Designing a nanobody against an Hpt domain

The target is an Hpt (histidine phosphotransfer) domain protein from Oceanospirillales, and the sequence may cover just one domain of it.

Target sequence: MLNLESLHEMVGNDPDMVKELLGQFIETTQDDMRNLQDAIAAGNTRDVAGLAHRIKGSCFVVGASQLAEFADLLERDGREDNASRFDDLSSKIAAEFQQVLNAIDKLR

Starting nanobody: QVQLVESGGGLVQAGGSLRLSCAASGSIFDFKLIGWYRQAPGKQRELVAAILSNGIIVYADSVKGRFTLSRDNAKNTVYLQMNSLKPEDTAVYYCNVRLSGNYWGQGTQVTVSS

Predicted structure:
């Protein structure tokens, strides 16, 4: 789910700035998701928490609230050294990110 | 709760520089936005510069290349370095931190004389 209302409130309605921030969101989140898989495979719960935090931050910029919610849960689990939901939450993050990508593509 | 204290405003000649500071009391780790807005008399408040929650820094076109936003995490403080000031930069500058709530400083006057 994507809601640009928050982004417009923060930075205004400049279409070029909005396009740039959506592009940065896509690129940054793709990188973070790749690094997230490596951190999960390495059993590095601290890195999982940090990467989830980064994804959550990017989601707030573009108003991807459902994706932010999954990232928040993963961040909390990582900070608690609890890997039991890593596979489930990372799968939900990947699926929701694809939905957000589809929504962004329709705006173009 | 977060309290914000701005400092560094004042009167300066055109072409001069000022550095604004915004010290936060309380954790801003989960911020959605940290930055500066300004409001000139008779105008709407406008964004000057901000750090967004993903780490990207944005600037209003009117200040790009002249203003620099930075943080000192150890001091829990955000700075706005303003160089090559113009009379058009005259305004009250407000620090803004957005978390679960939306927090504003009291404002600091910047006046640029020709």
């Amino acid at each position: 789910m994507l809601n640009l209302e928050s982004l417009h409130e923060m930075v205004g309605n400049d279409p070029d700035m909005v396009k740039e921030l959506l592009g940065q969101f896509i690129e940054t989140t793709q990188d973070d998701m790749r690094n997230l898989q490596d951190a999960i495979a390495a059993g590095n719960t601290r890195d999982v928490a940090g990467l989830a935090h980064r994804i959550k931050g990017s989601c707030f910029v573009v108003g991807a609230s459902q994706l932010a919610e999954f990232a928040d849960l993963l961040e909390r689990d990582g900070r608690e050294d609890n890997a039991s939901r890593f596979d489930d939450l990372s799968s939900k993050i990947a699926a929701e990110f694809q939905q957000v990508l589809n929504a962004i593509d329709k705006l173009r | 709760q977060v309290q914000l204290v701005e400092s560094g405003g004042g009167l300066v000649q055109a072409g001069g520089s000022l550095r604004l500071s915004c010290a936060a009391s309380g954790s801003i780790f989960d911020f959605k936005l940290i930055g500066w807005y300004r409001q000139a008399p008779g105008k709407q408040r406008e964004l000057v510069a901000a750090i967004l929650s993903n780490g990207i820094i944005v600037y209003a076109d009117s200040v790009k290349g002249r203003f620099t936003l930075s943080r000192d995490n150890a001091k829990n403080t955000v700075y706005l370095q303003m160089n090559s000031l113009k009379p058009e930069d005259t305004a009250v500058y407000y620090c803004n931190v957005r978390l679960s709530g939306n927090y504003w400083g009291q404002g600091t006057q910047v006046t640029v004389s020709s």

Numbering runs sequentially along each chain, not by an antibody scheme. The target's site is mostly helical, with nonpolar Met10, Val11, Met17, Leu21, Phe25, Phe60 and Val61, small Gly57 and Ser58, and polar or charged Glu9, Glu20, Gln24, His53 and Arg54.

All structures and binding outcomes here are computed; none is measured. Each round mutates the nanobody and compares it with the baseline, the best design so far.

Round 1. What do Phe29Ser in CDR1 and Ser53His and Asn54Ala in CDR2 do?

Result: The variant is less likely to bind, by the model. In the baseline, Phe29 rests on target His53, Ser53 hydrogen-bonds to target Gly57's backbone, and Asn54 grazes target Ser58. The variant cannot be placed reliably, so its contacts offer no explanation.

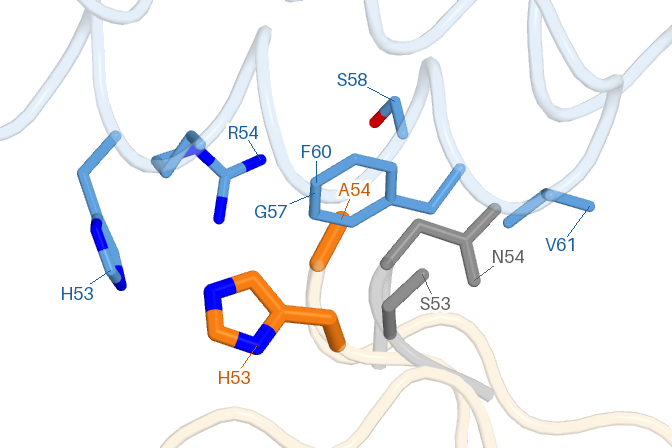
Ser53His and Asn54Ala near target Gly57 and Ser58, with old side chains gray, new ones orange and target residues blue. Each close-up shows one of several predicted models, with close polar atoms joined by dashes; the text counts only contacts that most of the models share.

Round 2. How do Phe29Leu, Leu33Met and Ser53Ala fare?

Result: Predicted binding is about unchanged, and the baseline stays. Met33 keeps the contact with target Met10. Ala53 stays against target Gly57 without the hydrogen bond, and Leu29 finds no steady partner. Binder Asp30 no longer sits near like-charged target Glu75, which may offset the losses.

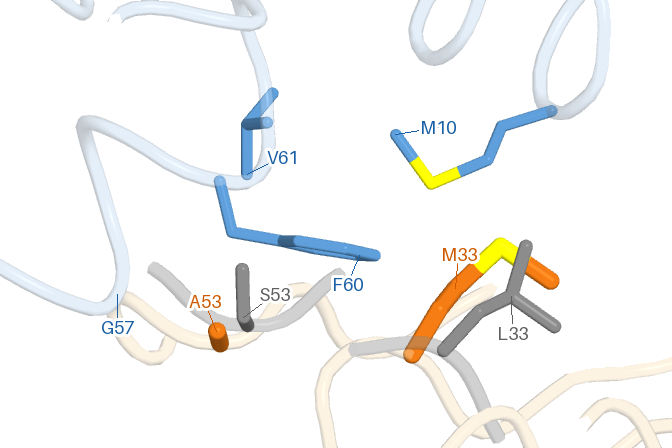
Ser53Ala and Leu33Met near target Met10 and Gly57.

Round 3. What about Ser53Asn, Asn54Ile and, in CDR3, Arg98His?

Result: The set is computed to be unfavorable, and no dependable pose emerges. Histidine, shorter and mostly neutral, is unlikely to preserve Arg98's salt bridge with target Glu9, but the CDR2 mutations could also be responsible.

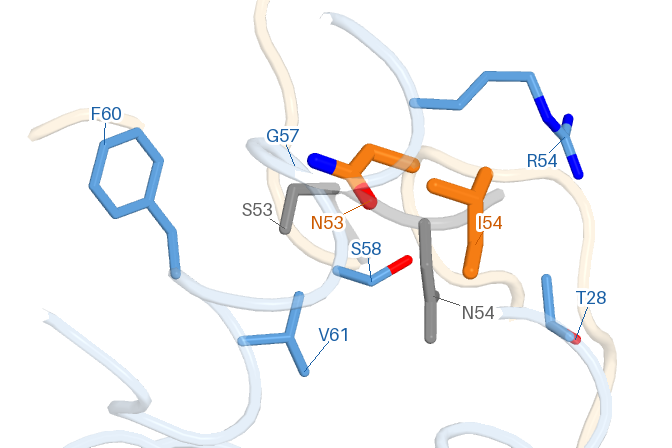
Asn54Ile and Ser53Asn near target Gly57 and Ser58.

Round 4. What follows from Phe29Ser, Leu52Phe and Asn54Ala?

Result: This design is more likely to bind, by the model, and becomes the baseline. In CDR2, Leu52 touched only target Val61, whereas Phe52 also reaches Met10, Leu21 and Phe60. Ala54 settles against target Ser58, and Ile57's backbone hydrogen-bonds to target Gln24, while Ser29 has no steady contact and Ser53 loses its hydrogen bond. Round 1 shared the other two mutations, so the ring's fuller coverage of the nonpolar patch is the likeliest cause.

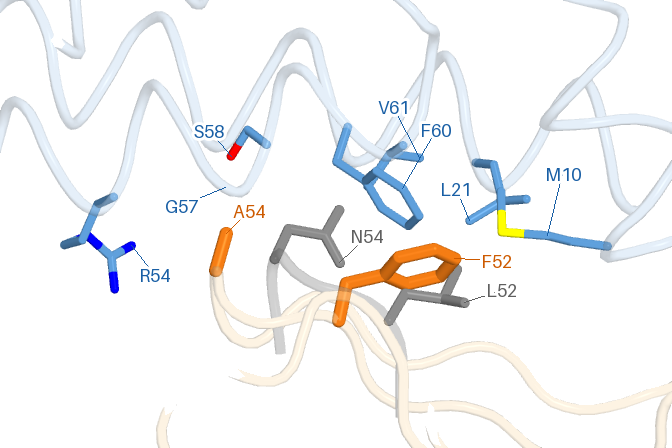
Leu52Phe and Asn54Ala near target Met10, Leu21, Ser58, Phe60 and Val61.

Round 5. How does the model respond to Phe52Arg, Ala54Gly and Arg98Tyr?

Result: Binding is predicted to be far less likely, with no trustworthy pose. The set puts a charge where Phe52 met nonpolar side chains, removes the methyl group beside target Ser58 and gives up the salt bridge to target Glu9. Any of these could contribute.

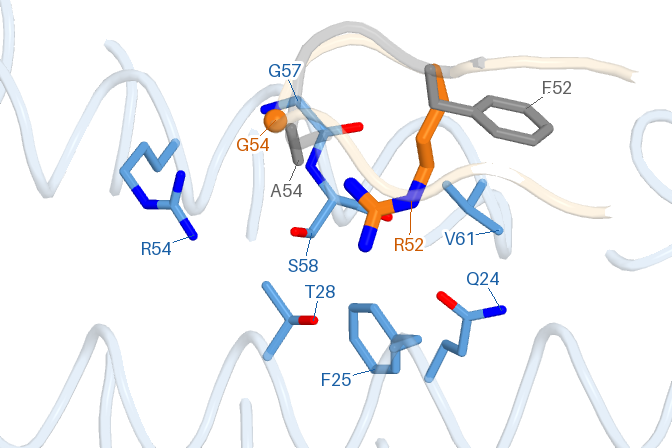
Phe52Arg and Ala54Gly, laid onto the earlier design's pose, near target Ser58 and Val61.

Round 6. And Phe52Lys, Ser53Thr and Val58Ile?

Result: These are computed to be strongly unfavorable, and the placement is uncertain. Ser53, grazing target Gly57, and Val58, against target Leu21, each gain only a carbon. The main suspect is lysine, since burying a charge in Phe52's nonpolar surroundings is costly.

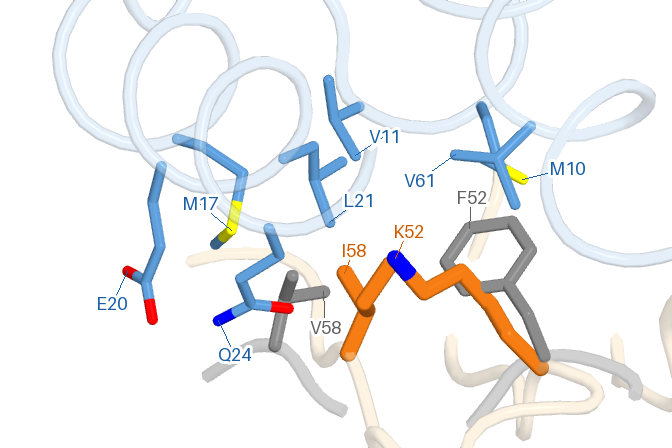
Phe52Lys and Val58Ile near target Met10, Leu21 and Val61.

Round 7. What happens with Leu33Asn, Ser53Asp and Arg98Ser?

Result: By the model, the variant is much less likely to bind. It has no reliable pose to inspect, but plausible costs include swapping Leu33's nonpolar contact with target Met10 for an amide and losing Arg98's pairing with target Glu9.

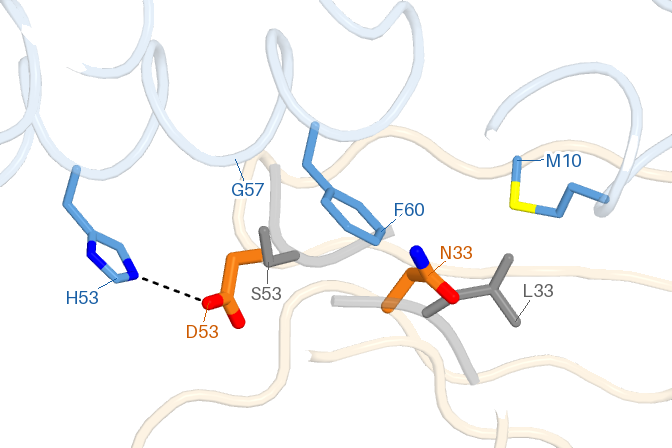
Leu33Asn and Ser53Asp near target Met10 and Gly57.

Round 8. What do Ile56Met and Ile57Leu in CDR2 do?

Result: The pair is computed to be favorable and is carried forward. Ile56 lay against target Gln24 alone, while the longer, flexible Met56 also reaches Phe25, Ser58 and Val61. Leu57 keeps the backbone hydrogen bond to target Gln24, so methionine's reach probably explains the gain.

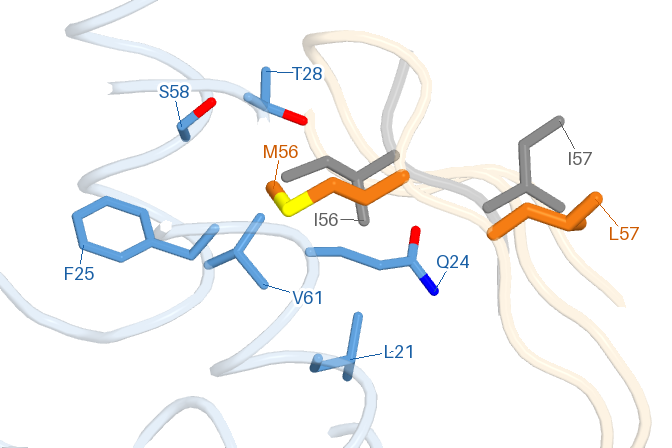
Ile56Met and Ile57Leu near target Gln24, Phe25, Ser58 and Val61.

Round 9. How do Ser53Arg, Met56Phe and Leu57Lys compare?

Result: The model makes binding less likely. Phe56 adds contact with target Leu21 and Thr28, and Lys57 keeps the backbone bond. But Arg53 lies against target Phe60, abandoning the hydrogen bond to target Gly57 that Ser53 shows again in this baseline. Binder Lys32 loses target Phe60, and the Arg98 salt bridge breaks. Extra packing in one place apparently does not repay these losses.

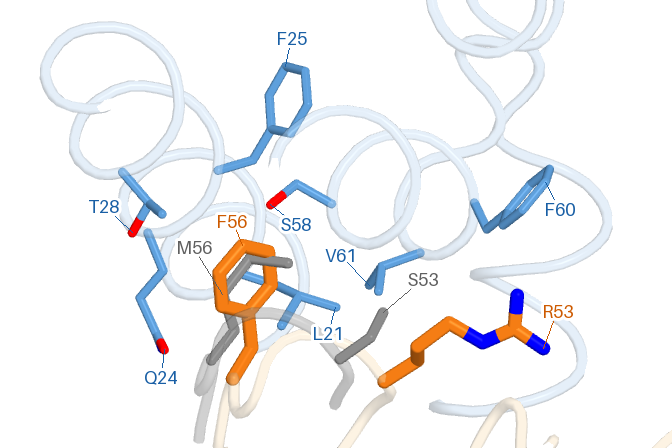
Met56Phe and Ser53Arg near target Leu21, Phe25, Thr28 and Phe60.

Round 10. What does Lys32Leu in CDR1 do alone?

Result: It is computed to be favorable and joins the baseline. Lysine touched target Phe60; leucine also meets Met10 and Val61, and binder Asp30 gains a hydrogen bond to target His53. An uncharged, branched side chain seems to suit this greasy patch better.

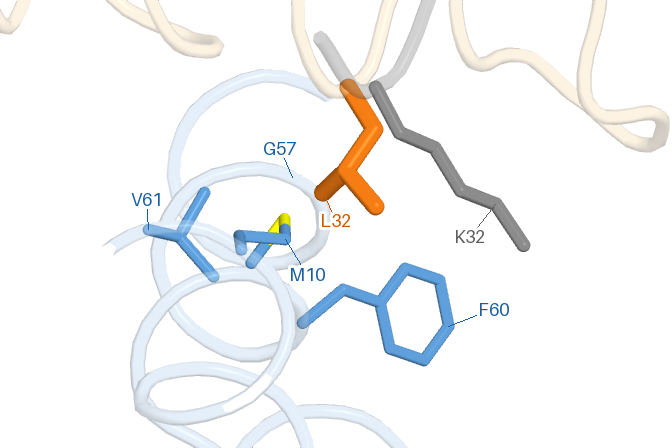
Lys32Leu near target Met10, Phe60 and Val61.

Round 11. And Val58Asn alone?

Result: The mutant is far less likely to bind, by the model, and cannot be placed with confidence. Val58 sat against target Met17 and Leu21. With these neighboring CDR2 residues, an amide apparently cannot replace that nonpolar contact.

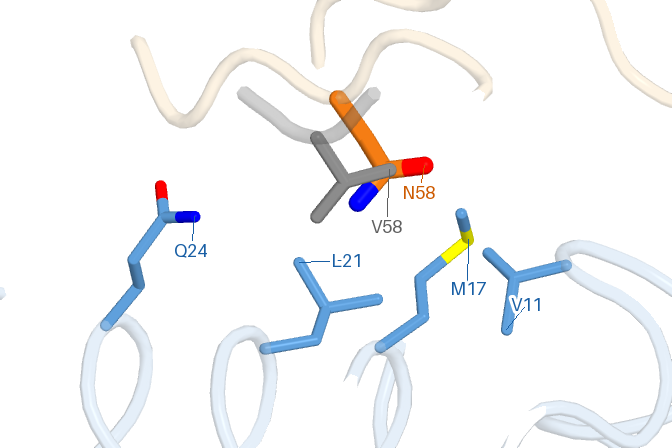
Val58Asn near target Met17 and Leu21.

Round 12. What comes of Asp30His, Leu33Ile and Met56Gln?

Result: The combination is computed to be strongly unfavorable. His30 loses the hydrogen bond to target His53, and Ile33 only brushes target Met10. Gln56 hydrogen-bonds to target Ser58 but gives up Leu21, Phe25 and Val61. Binder Leu32 and Tyr37 also lose contacts with target Met10, suggesting a broad loosening of the nonpolar core.

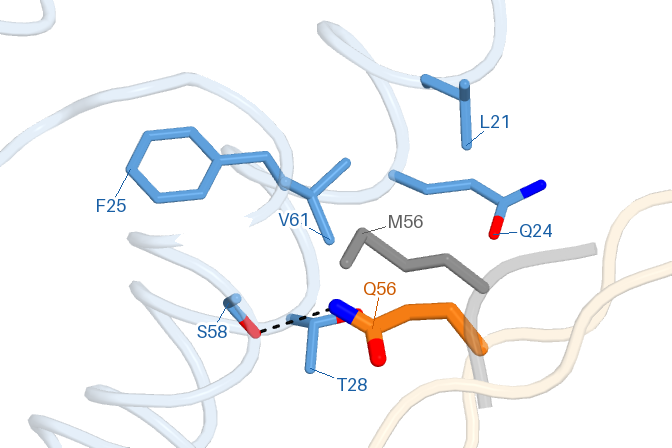
Met56Gln near target Gln24, Phe25, Thr28 and Ser58.

Round 13. What if Ser53His accompanies Val58Asn?

Result: Binding is again predicted to be less likely, though the drop is smaller than with Val58Asn alone. Binder His53 adds a hydrogen bond to target Arg54's backbone, and Asn58 forms one with target Glu20. However, Asn58 loses target Leu21 and Leu32 loses target Met10, which may outweigh the new bonds.

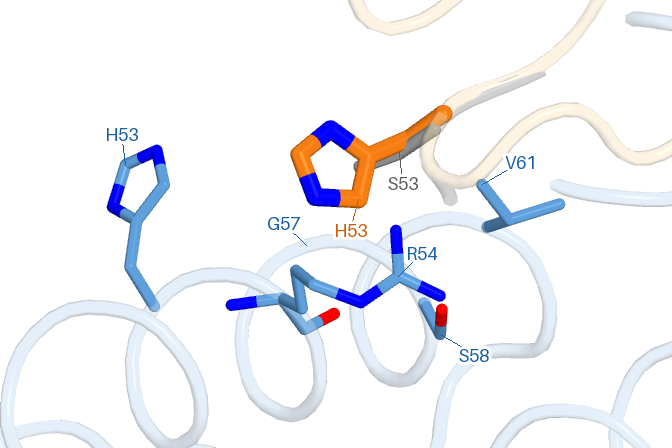
Ser53His near target Arg54 and Gly57.

Round 14. How does Ala54Gln fare alone?

Result: It is computed to be unfavorable. Alanine only skimmed target Thr28, Arg54 and Ser58, while glutamine lies against target Arg54 and hydrogen-bonds to it. These contacts do not explain the decline.

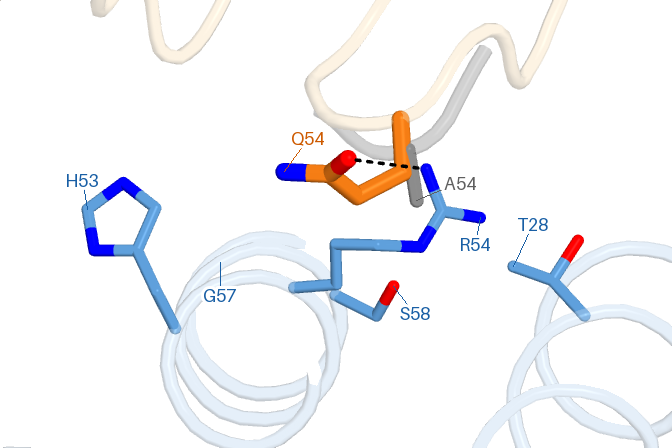
Ala54Gln near target Thr28, Arg54 and Ser58.

Round 15. What about Ser53His, Leu57Thr and Tyr59Ser?

Result: The model finds binding about equally likely, so the baseline stays. Binder His53 hydrogen-bonds to the backbone of target His53 and Arg54, but Leu32 again loses target Met10, perhaps canceling the benefit. Thr57 keeps the backbone bond to target Gln24, and Ser59, like tyrosine, only skims target Met17.

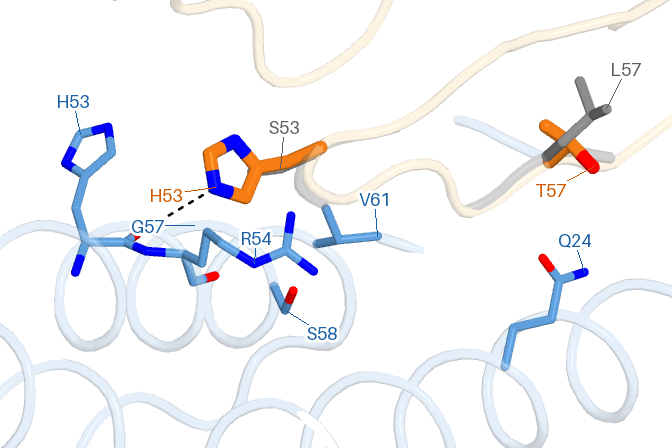
Ser53His and Leu57Thr near target Gln24, His53 and Arg54.

Round 16. What do Leu33Ile, Phe52Leu and Leu57Val do?

Result: They make binding much less likely, by the model. Leu52 keeps target Val61 but loses Met10 and Leu21. Ile33 moves from target Met10 to Phe60, Leu32 loses both, and Val57 lacks the bond to target Gln24. A new salt bridge from binder Asp30 to target Arg79 evidently cannot compensate.

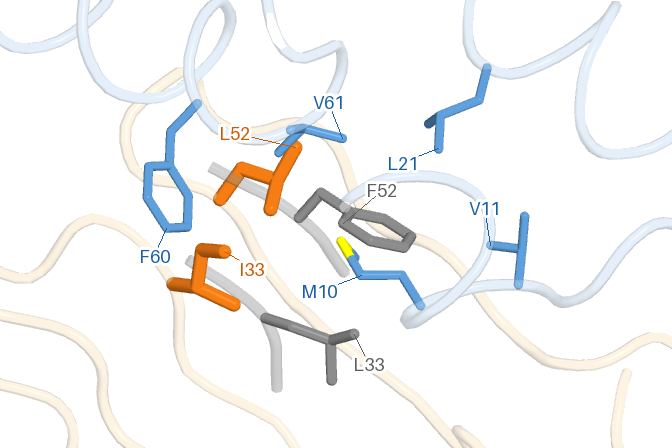
Phe52Leu and Leu33Ile near target Met10, Leu21, Phe60 and Val61.

Round 17. How do Ser53Met and Ala54Gln fare together?

Result: The pair is computed to be strongly unfavorable. Met53 extends from target Gly57 to His53, and Gln54 makes a backbone hydrogen bond with target Arg54. Meanwhile Leu32 loses target Phe60 and Val61, and Asp30 loses its hydrogen bond. The added bulk may pry CDR1 away.

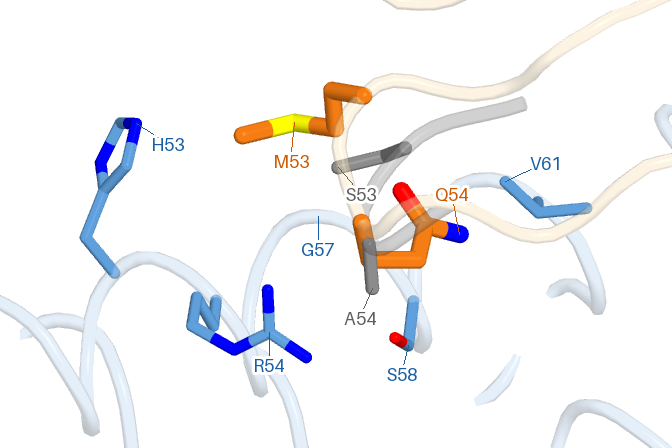
Ala54Gln and Ser53Met near target His53, Arg54, Gly57 and Ser58.

Round 18. What happens when Leu57Thr, Val58Asn and Tyr59Ser are combined?

Result: The design is more likely to bind, by the model, and becomes the baseline. Asn58 hydrogen-bonds to target Glu20 while keeping valine's contacts with Met17 and Leu21. Thr57 retains the backbone bond to target Gln24, and Ser59 still grazes target Met17. Since Val58Asn alone did so poorly, its smaller neighbors may let it settle into a better position.

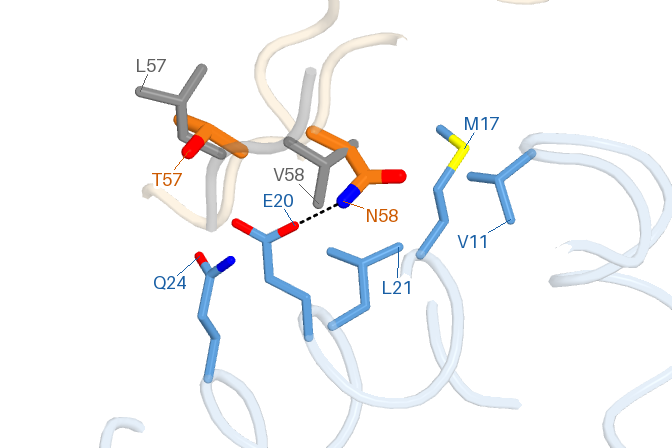
Val58Asn and Leu57Thr near target Met17, Glu20, Leu21 and Gln24.

Round 19. What follows from Leu32Val, Phe52Leu and Ser53Leu?

Result: Predicted binding becomes far less likely, and no reliable pose remains. The set shrinks both Leu32 and Phe52, which share target Met10 and Val61, and adds bulk beside target Gly57. Poorer filling of the nonpolar patch is a plausible cause.

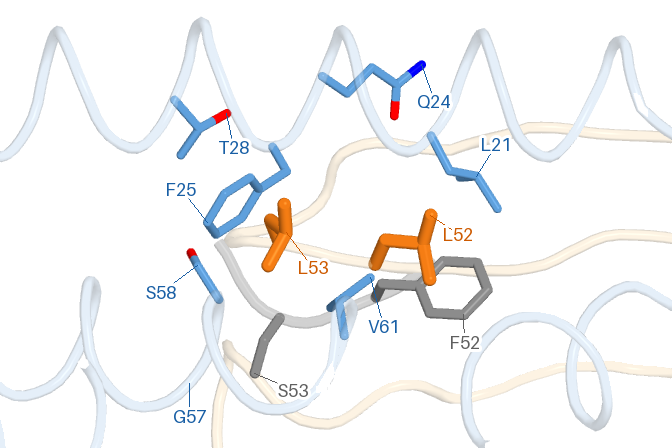
Phe52Leu and Ser53Leu near target Leu21, Gly57 and Val61.

The best design is that of round 18, with a confidently modelled interface and far better predicted binding than the start. It carries Phe29Ser, Lys32Leu, Leu52Phe, Asn54Ala, Ile56Met, Ile57Thr, Val58Asn and Tyr59Ser.

Final nanobody: QVQLVESGGGLVQAGGSLRLSCAASGSISDFLLIGWYRQAPGKQRELVAAIFSAGMTNSADSVKGRFTLSRDNAKNTVYLQMNSLKPEDTAVYYCNVRLSGNYWGQGTQVTVSS

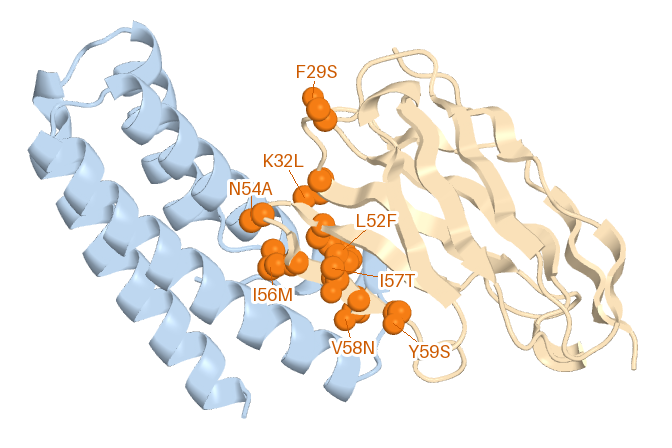
The final complex, with the target pale blue, the binder pale orange and side chains that differ from the start as orange spheres.

The predictions favor a binder that covers the target's Met10, Val11, Leu21, Phe25, Phe60 and Val61 with nonpolar side chains: leucine at 32 and 33, an aromatic ring at 52 and flexible methionine at 56, supported by framework Tyr37 and Leu47. Around this core, the best design pairs Asp30 with target His53, Arg98 with target Glu9, Asn58 and Lys64 with target Glu20, and the backbone of position 57 with target Gln24. Asn58 is favored only alongside Thr57 and Ser59.

Small residues are the safer choice at binder positions 53 and 54, although histidine at 53 is tolerated in one combination. The predictions argue against charged or smaller residues at 52 and against replacing Arg98, though these were tested only with other mutations. Above all, they discourage gaining a hydrogen bond at the expense of the nonpolar core.